The starting design is a 121-residue nanobody modelled against a cupin-superfamily mannose-6-phosphate isomerase from Actinomycetes. Its three CDRs sit on a glutamate-rich patch of the target's strands and adjoining loops.

Target sequence: MAYYFPGADGVERSFSGVTIRNLIAGPERTVSVAAVNLDGVHPPSISKLSDRAYYIIHGEVEVTVGSETFVASSGDAVFVPKTTRHSLVGKAEYVVVNVPPFDPSAEEAAD

Starting design: EVQLVESGGGVVQPGGSLRLSCAASGFTVGDAIMYWYRQAAGIERELIASISPKGFIFYVDSVKGRFTISRDNSENTMYLQMNSLRAEDTGLYYCAALVRNPGSYDSTRYWGQGTLVTVSS

This is the structural model for those sequences.
Amino acid sequence: MAYYFPGADGVERSFSGVTIRNLIAGPERTVSVAAVNLDGVHPPSISKLSDRAYYIIHGEVEVTVGSETFVASSGDAVFVPKTTRHSLVGKAEYVVVNVPPFDPSAEEAAD
Amino acid sequence: EVQLVESGGGVVQPGGSLRLSCAASGFTVGDAIMYWYRQAAGIERELIASISPKGFIFYVDSVKGRFTISRDNSENTMYLQMNSLRAEDTGLYYCAALVRNPGSYDSTRYWGQGTLVTVSS
């Protein structure tokens, strides 16, 4: 079992204004971790599977979770329960943690 | 009461410039995320630029390099400098603000009424 995940080995994906670098992944784990660069809009979405936590490393963003909207900046954390509509807008670098691990087949676009 | 009032819209030729203003009252612009949105006829309103309290700035790709968002806290006003205007920039321009509710971490979004920009040959 690997314990160390160099940032340089992370697999990158981009969609909309979001660039995701996956660091800890795979169904054999209890948690996944990704580093994210947001420059624009992360459209409203729902995870059908995972509770999600964001930790803002740098920047300042509008975050909507359910019916509530917050301004999150460096050092802040945001919790998104599974099946909860959420979105992010702005410019920031953050870590996202999913429990259980992120599964793209469990992601839904929301209106 | 929170209010946002846009001004500076008008008719301009392609390649021209305009400067939009958004005067705010009922909150301090430096404490809110401030936004410019644009709405062309028959299209949904789109976010084109924003500036956060700590000065983080976003632009949509179609305006990057041509538009500049700024604010002046002493005038409690946000600006949009629009250069190299194109016909596709024609539309109603709205300012908006995300203002933290008193005694809460929750915030409310407020809208101005819009100012019309027409880029015509």

Numbering is sequential along each chain and follows no antibody scheme. Every structure is predicted, and every effect comes from a computed assessment of the interface rather than a measurement.

In the binder's CDR1, Ile33 rests on target Glu62 and Val71, and Tyr35 hydrogen-bonds to that glutamate. In CDR2, Ser52, Pro53, Lys54 and Phe56 gather around target Glu60, while binder Phe58 lies against target Asp39 and Gly40. CDR3 meets target Glu62 and the stretch from Glu68 to Phe70 through its own Leu98, Tyr105, Asp106, Ser107 and Arg109.

Each variant makes one swap in the incumbent, the best binder so far, which at first is the starting design.

## Variant 1: Leu98

Is tryptophan in place of Leu98 predicted to strengthen or weaken binding?

Prediction: It weakens binding greatly. The leucine rests against target Glu62 and Thr69, whereas the tryptophan variant cannot be placed on the target with confidence. The double ring is probably a poor fit for the space leucine fills. Leu98 stays.

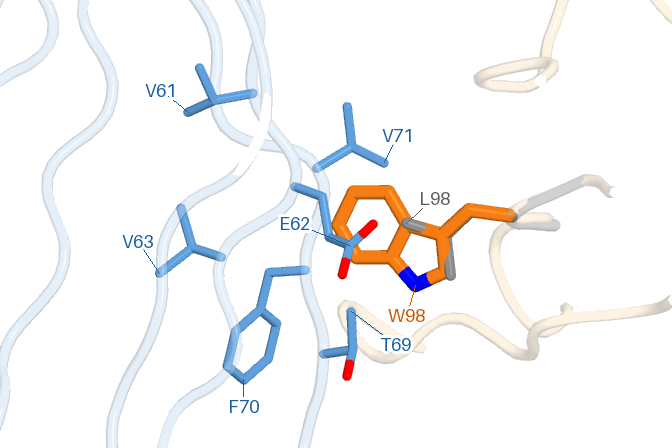
Tryptophan (orange) in place of Leu98 (gray), laid onto the incumbent's pose, with target residues including Glu62 and Thr69 in blue. These views use one predicted model apiece and draw its polar contacts as dashes; some don't hold up in repeat predictions, and the text doesn't count them.

## Variant 2: Ser52

Does histidine in place of Ser52 improve or worsen binding?

Prediction: It worsens binding sharply. The serine sits against target Glu60 and hydrogen-bonds to it; with histidine, no reliable complex emerges. Histidine can also donate a hydrogen bond, but its ring may not fit so close to the glutamate. Ser52 stays.

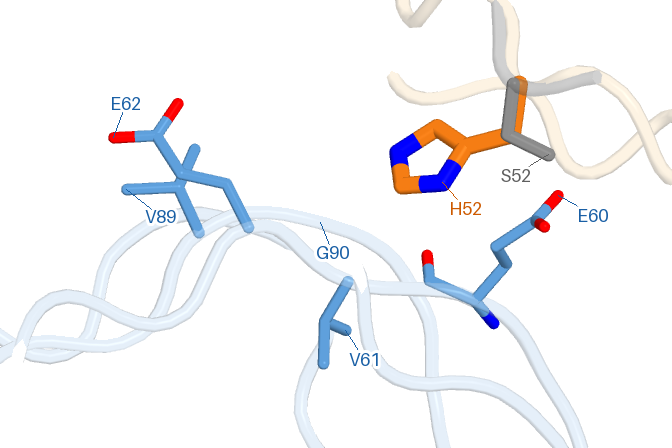
Histidine in place of Ser52, overlaid on the incumbent's pose beside target Glu60, Val61 and Glu62.

## Variant 3: Phe56

What verdict would you give histidine in place of Phe56?

Prediction: Unfavourable; binding goes far down. The phenylalanine lies across target His58, Gly59 and Glu60, and the variant has no dependable placement. A smaller, more polar ring plausibly covers this stretch less well. The swap is dropped.

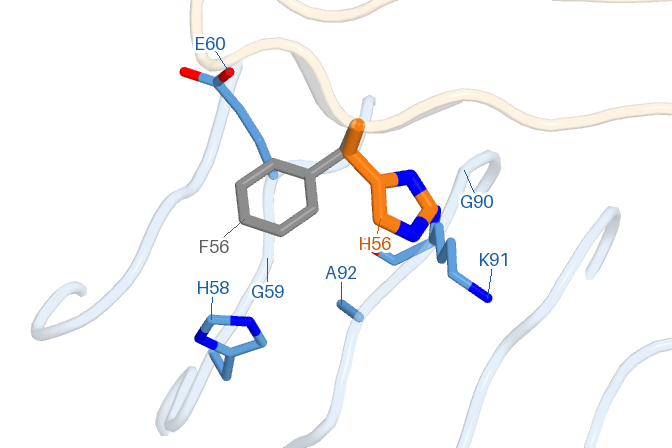
Histidine in place of Phe56, overlaid on the incumbent's pose beside target His58, Gly59 and Glu60.

## Variant 4: Leu98

Is asparagine in place of Leu98 expected to strengthen or weaken binding?

Prediction: It weakens binding severely. Leucine's packing against target Glu62 and Thr69 gives way to an uncertain pose. Taken with tryptophan, this suggests that the position needs both moderate size and a nonpolar surface. The incumbent stands.

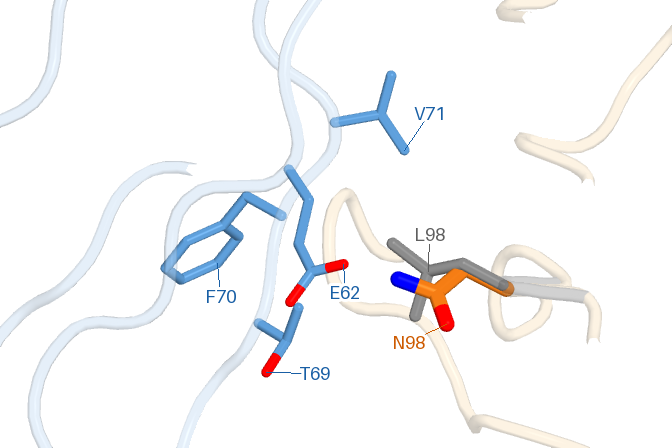
Asparagine in place of Leu98, laid onto the incumbent's pose near target Glu62 and Thr69.

## Variant 5: Asp106

Can you tell whether tyrosine in place of Asp106 improves or worsens binding?

Prediction: It improves binding. The aspartate hydrogen-bonds to the backbone of target Thr69, but also presses a negative charge against target Glu68. Tyrosine gives up that bond and lies against target Glu68 and Phe70. Relief from repulsion, together with new aromatic packing, likely outweighs the loss. The Tyr106 variant becomes the incumbent.

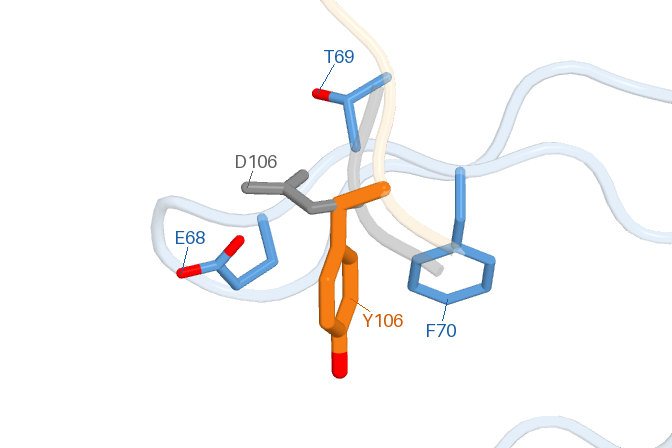
Tyrosine in place of Asp106, with target Glu68, Thr69 and Phe70.

## Variant 6: Phe58

How would you judge asparagine in place of the binder's Phe58?

Prediction: Unfavourable; binding falls steeply. The ring leans on the target loop at Asp39 and Gly40, and with asparagine the binder finds no convincing seat. The short, flat amide may offer too little packing surface. The swap is discarded.

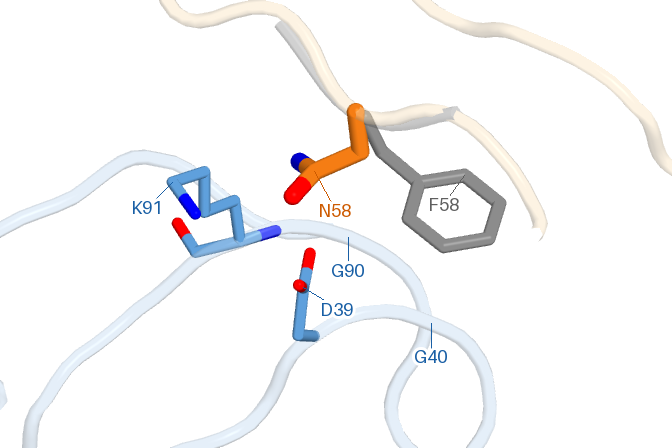
Asparagine in place of Phe58, overlaid on the incumbent's pose near target Asp39, Gly40, Gly90 and Lys91.

## Variant 7: Ser107

Is isoleucine in place of Ser107 predicted to strengthen or weaken binding?

Prediction: It weakens binding greatly. The serine's backbone hydrogen-bonds to the backbone of target Thr69, while the variant's pose is unresolved. Isoleucine has the same backbone groups, so the contact alone does not explain the result. Serine may help set the loop's shape, and it stays.

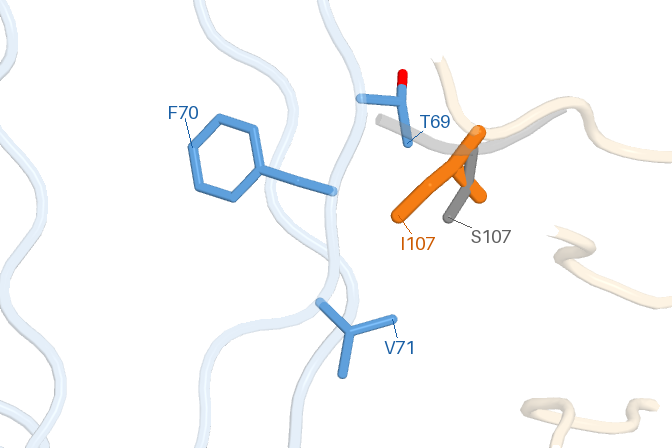
Isoleucine in place of Ser107, laid onto the incumbent's pose beside target Thr69, Phe70 and Val71.

## Variant 8: Lys54

Does tryptophan in place of Lys54 improve or worsen binding?

Prediction: It makes binding much worse. The lysine touches target Glu60, bonds to it through the binder's backbone, and also hydrogen-bonds to target Ser73. Tryptophan yields no trustworthy pose. A bulky, neutral ring presumably suits this acidic spot less than a flexible, positive chain. Lys54 stays.

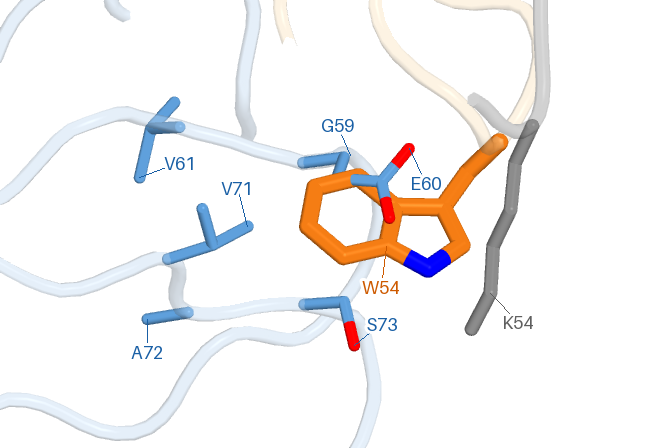
Tryptophan in place of Lys54, overlaid on the incumbent's pose near target Glu60 and Ser73.

## Variant 9: Phe56

What verdict would you give tyrosine in place of Phe56?

Prediction: Neutral; binding is about flat. Tyrosine keeps the contacts with target Gly59 and Glu60 but loses target His58, and binder Lys54 no longer bonds to target Ser73. The shared six-membered ring seems to preserve what matters most. The incumbent keeps Phe56.

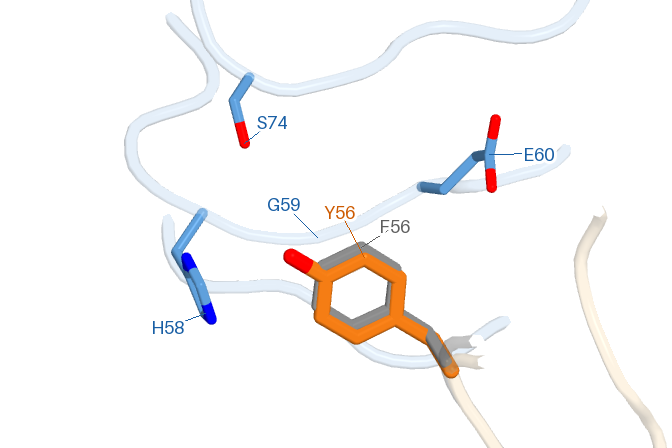
Tyrosine in place of Phe56, with target His58, Gly59, Glu60 and Ser74.

## Variant 10: Arg109

Is aspartate in place of Arg109 expected to strengthen or weaken binding?

Prediction: It weakens binding drastically. The arginine forms a salt bridge with target Glu62, and the variant cannot be positioned reliably. Reversing the charge probably turns an attraction into a repulsion. Arg109 stays.

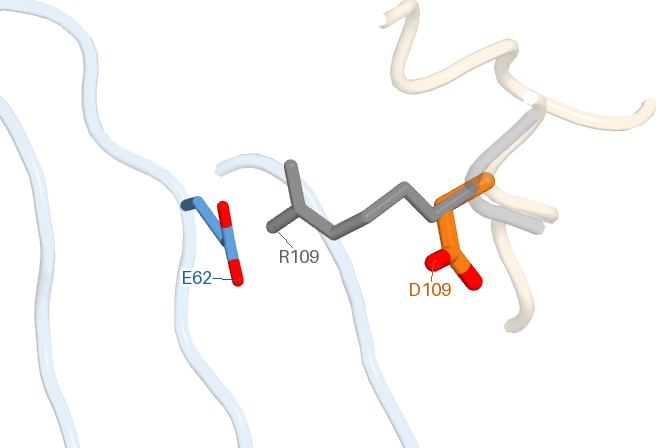
Aspartate in place of Arg109, laid onto the incumbent's pose beside target Glu62.

## Variant 11: Tyr35

Does lysine in place of Tyr35 improve or worsen binding?

Prediction: It worsens binding sharply. The tyrosine hydrogen-bonds to target Glu62. Lysine could in principle pair with that glutamate, yet it leaves the pose in doubt. A rigid ring holding a hydroxyl in position may matter more here than an opposite charge. Tyr35 stays.

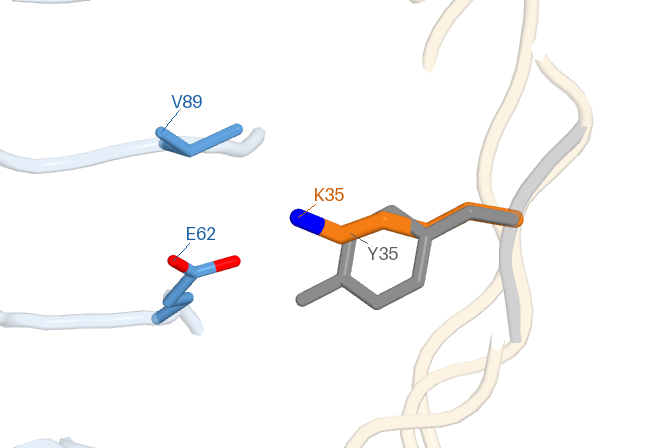
Lysine in place of Tyr35, overlaid on the incumbent's pose near target Glu62 and Val89.

## Variant 12: Ser107

How would you judge alanine in place of Ser107?

Prediction: Unfavourable; binding drops a long way. Serine makes its backbone bond with target Thr69, but alanine gives no secure placement. Since a small side chain fares poorly as well as isoleucine, bulk cannot be the whole cause. The hydroxyl may support the loop, though the interface contacts do not show this. Ser107 stays.

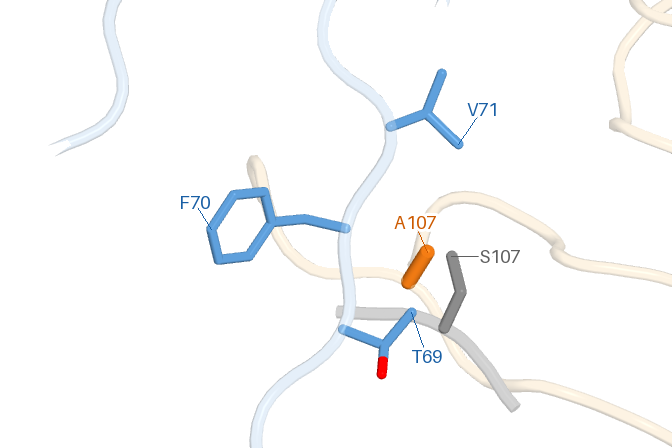
Alanine in place of Ser107, with target Thr69, Phe70 and Val71.

## Variant 13: Pro53

Is asparagine in place of Pro53 predicted to strengthen or weaken binding?

Prediction: It weakens binding severely. The proline nestles against target Glu60, and the variant forms no convincing complex. Proline restricts the backbone, which may hold its neighbours Ser52 and Lys54 ready for their hydrogen bonds. The incumbent stands.

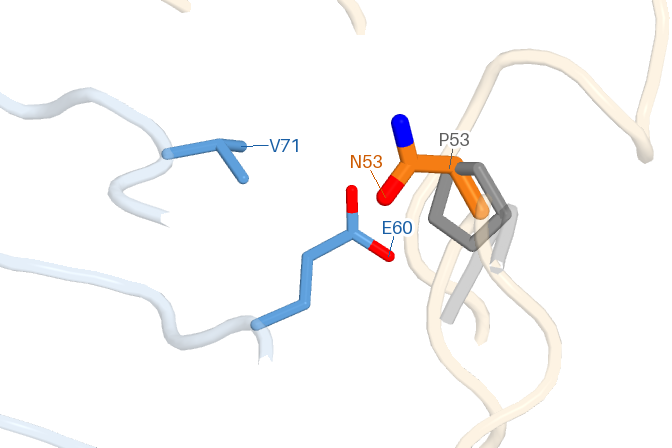
Asparagine in place of Pro53, laid onto the incumbent's pose beside target Glu60 and Val71.

## Variant 14: Phe58

Can you tell whether isoleucine in place of Phe58 improves or worsens binding?

Prediction: It improves binding. Isoleucine keeps the contacts with target Asp39 and Gly40 and adds target Gly90 and Lys91. Binder Phe56 now reaches that lysine too, although binder Lys54 loses its bond to target Ser73. The compact, branched side chain appears to fit between loop and strand better than a ring. This variant, carrying Ile58 and Tyr106, becomes the incumbent.

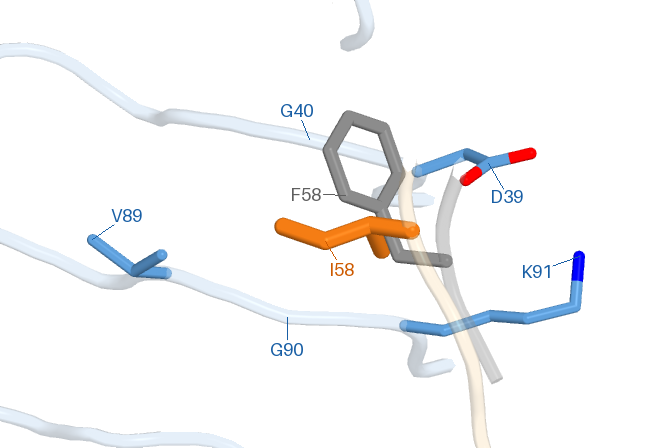
Isoleucine in place of Phe58, with target Asp39, Gly40, Gly90 and Lys91.

## Variant 15: Phe56

With Ile58 present, what verdict would you give tyrosine in place of Phe56?

Prediction: Neutral; binding hardly moves. Like phenylalanine, tyrosine covers target His58, Gly59, Glu60 and Lys91, and it adds a hydrogen bond to the histidine. That bond may only repay the cost of taking polar groups out of water. Phe56 stays.

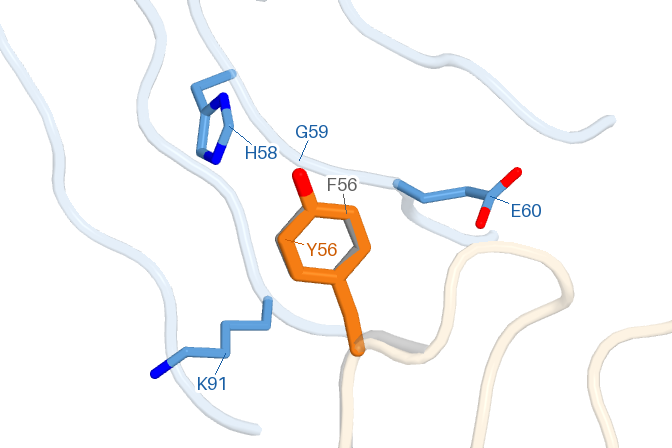
Tyrosine in place of Phe56, with target His58, Gly59, Glu60 and Lys91.

## Variant 16: Phe56

On the same incumbent, is histidine in place of Phe56 expected to strengthen or weaken binding?

Prediction: It weakens binding greatly. Phenylalanine spans target His58, Gly59, Glu60 and Lys91, while histidine again leaves the placement uncertain. Both backgrounds point to a need for a larger, less polar ring than histidine's. The swap is dropped.

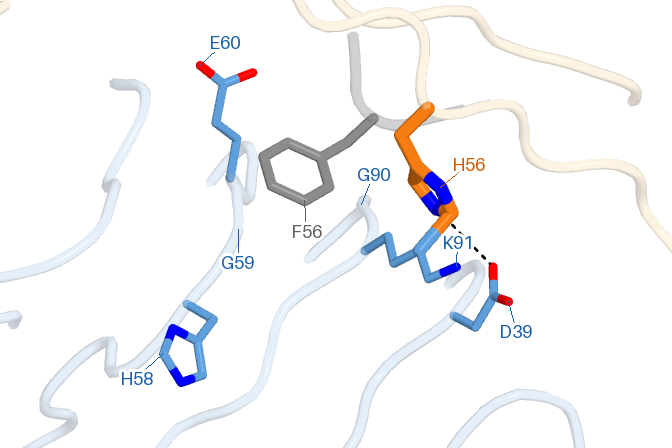
Histidine in place of Phe56, with target His58, Gly59, Glu60 and Lys91.

## Variant 17: Leu98

Does glutamine in place of Leu98 improve or worsen binding?

Prediction: It makes binding far worse. The binder adopts a different pose, in which glutamine touches target Gly17 instead of leucine's partners, Glu62 and Thr69. As with asparagine, a polar amide seems unable to supply the packing that supports the original arrangement. Leu98 stays.

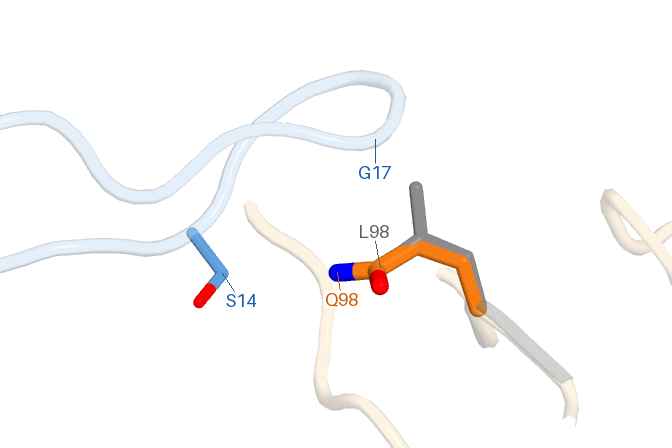
Glutamine in place of Leu98, with the incumbent laid onto the variant's pose near target Ser14 and Gly17.

## Variant 18: Pro53

How would you judge phenylalanine in place of Pro53?

Prediction: Unfavourable; binding falls steeply. Proline's contact with target Glu60 gives way to an unreliable pose. Neither a polar nor a hydrophobic replacement serves, which suggests that proline's compact, constrained shape is what counts. Pro53 stays.

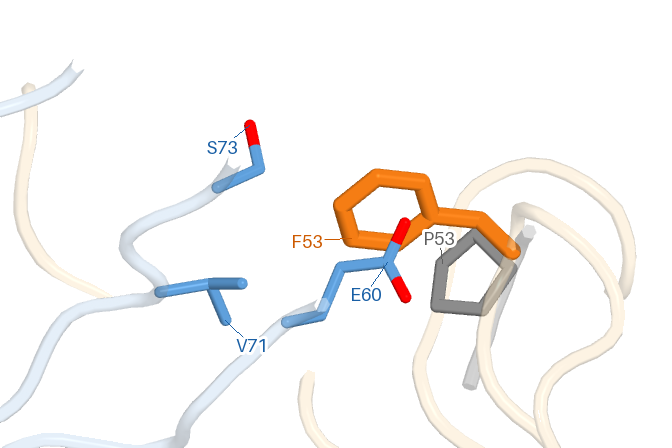
Phenylalanine in place of Pro53, with target Glu60, Val71 and Ser73.

## Variant 19: Ile58

Is threonine in place of Ile58 predicted to strengthen or weaken binding?

Prediction: Neither; binding stays about the same. Threonine still touches target Asp39, Gly40 and Gly90, and adds hydrogen bonds to Asp39 and the Gly40 backbone. Binder Leu47 now meets target Val41, but binder positions 56 and 58 both lose target Lys91. The gains and losses apparently cancel. Threonine branches at its beta carbon as isoleucine does, which may be why it is tolerated where asparagine is not. Ile58 stays.

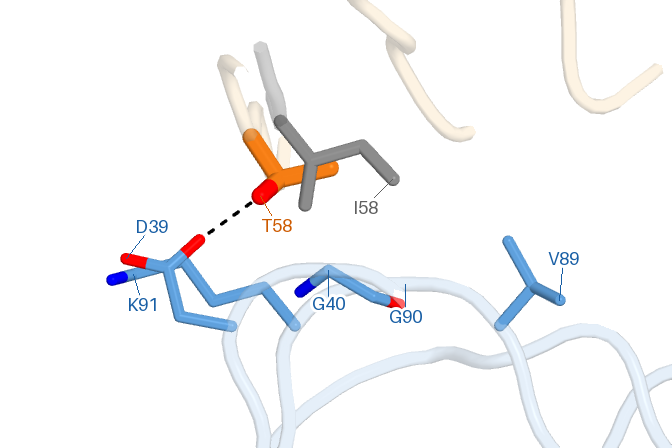
Threonine in place of Ile58, with target Asp39, Gly40, Gly90 and Lys91.

## What this target wants from a binder

The best design of the series has isoleucine in place of Phe58 and tyrosine in place of Asp106. Its predicted binding is far better than the starting design's, and its interface is modelled with confidence.

Final design: EVQLVESGGGVVQPGGSLRLSCAASGFTVGDAIMYWYRQAAGIERELIASISPKGFIIYVDSVKGRFTISRDNSENTMYLQMNSLRAEDTGLYYCAALVRNPGSYYSTRYWGQGTLVTVSS

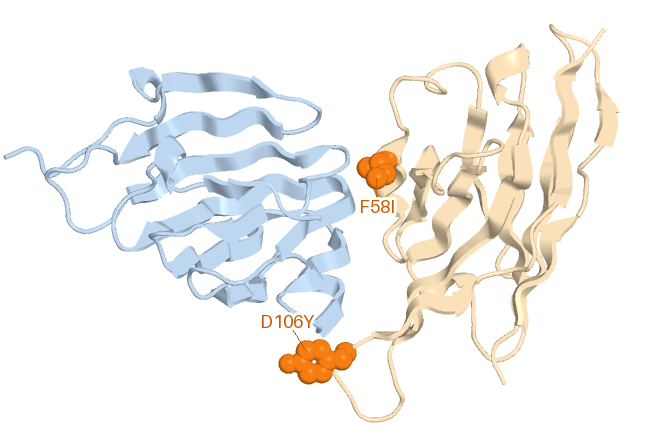
The whole final complex, with the target pale blue, the binder pale orange and the changed side chains, Ile58 and Tyr106, as orange spheres.

The predictions favour a binder built around two target glutamates. At Glu60, they favour the binder's small hydrogen-bonding Ser52, rigid Pro53 and flexible, positive Lys54, with phenylalanine or tyrosine at 56. At Glu62, they favour a hydrogen bond from binder Tyr35, a salt bridge from Arg109 and medium-sized nonpolar packing from Leu98. Binder Ile33 also sits here, but no variant tests it.

Along the target's Glu68 to Phe70 strand, the predictions favour an uncharged aromatic at binder position 106 and serine at 107. Against target Asp39, Gly40 and Gly90, they favour a beta-branched residue at binder position 58, either isoleucine or threonine.

They argue against acidic binder residues facing the target's glutamates, bulky rings at 52 to 54 or at 98, amides at 53, 58 or 98, histidine at 56, and alanine or isoleucine at 107. Positive charge alone is not enough, as lysine at 35 suggests: on this acidic surface, the predictions favour side chains that match in shape as well as charge.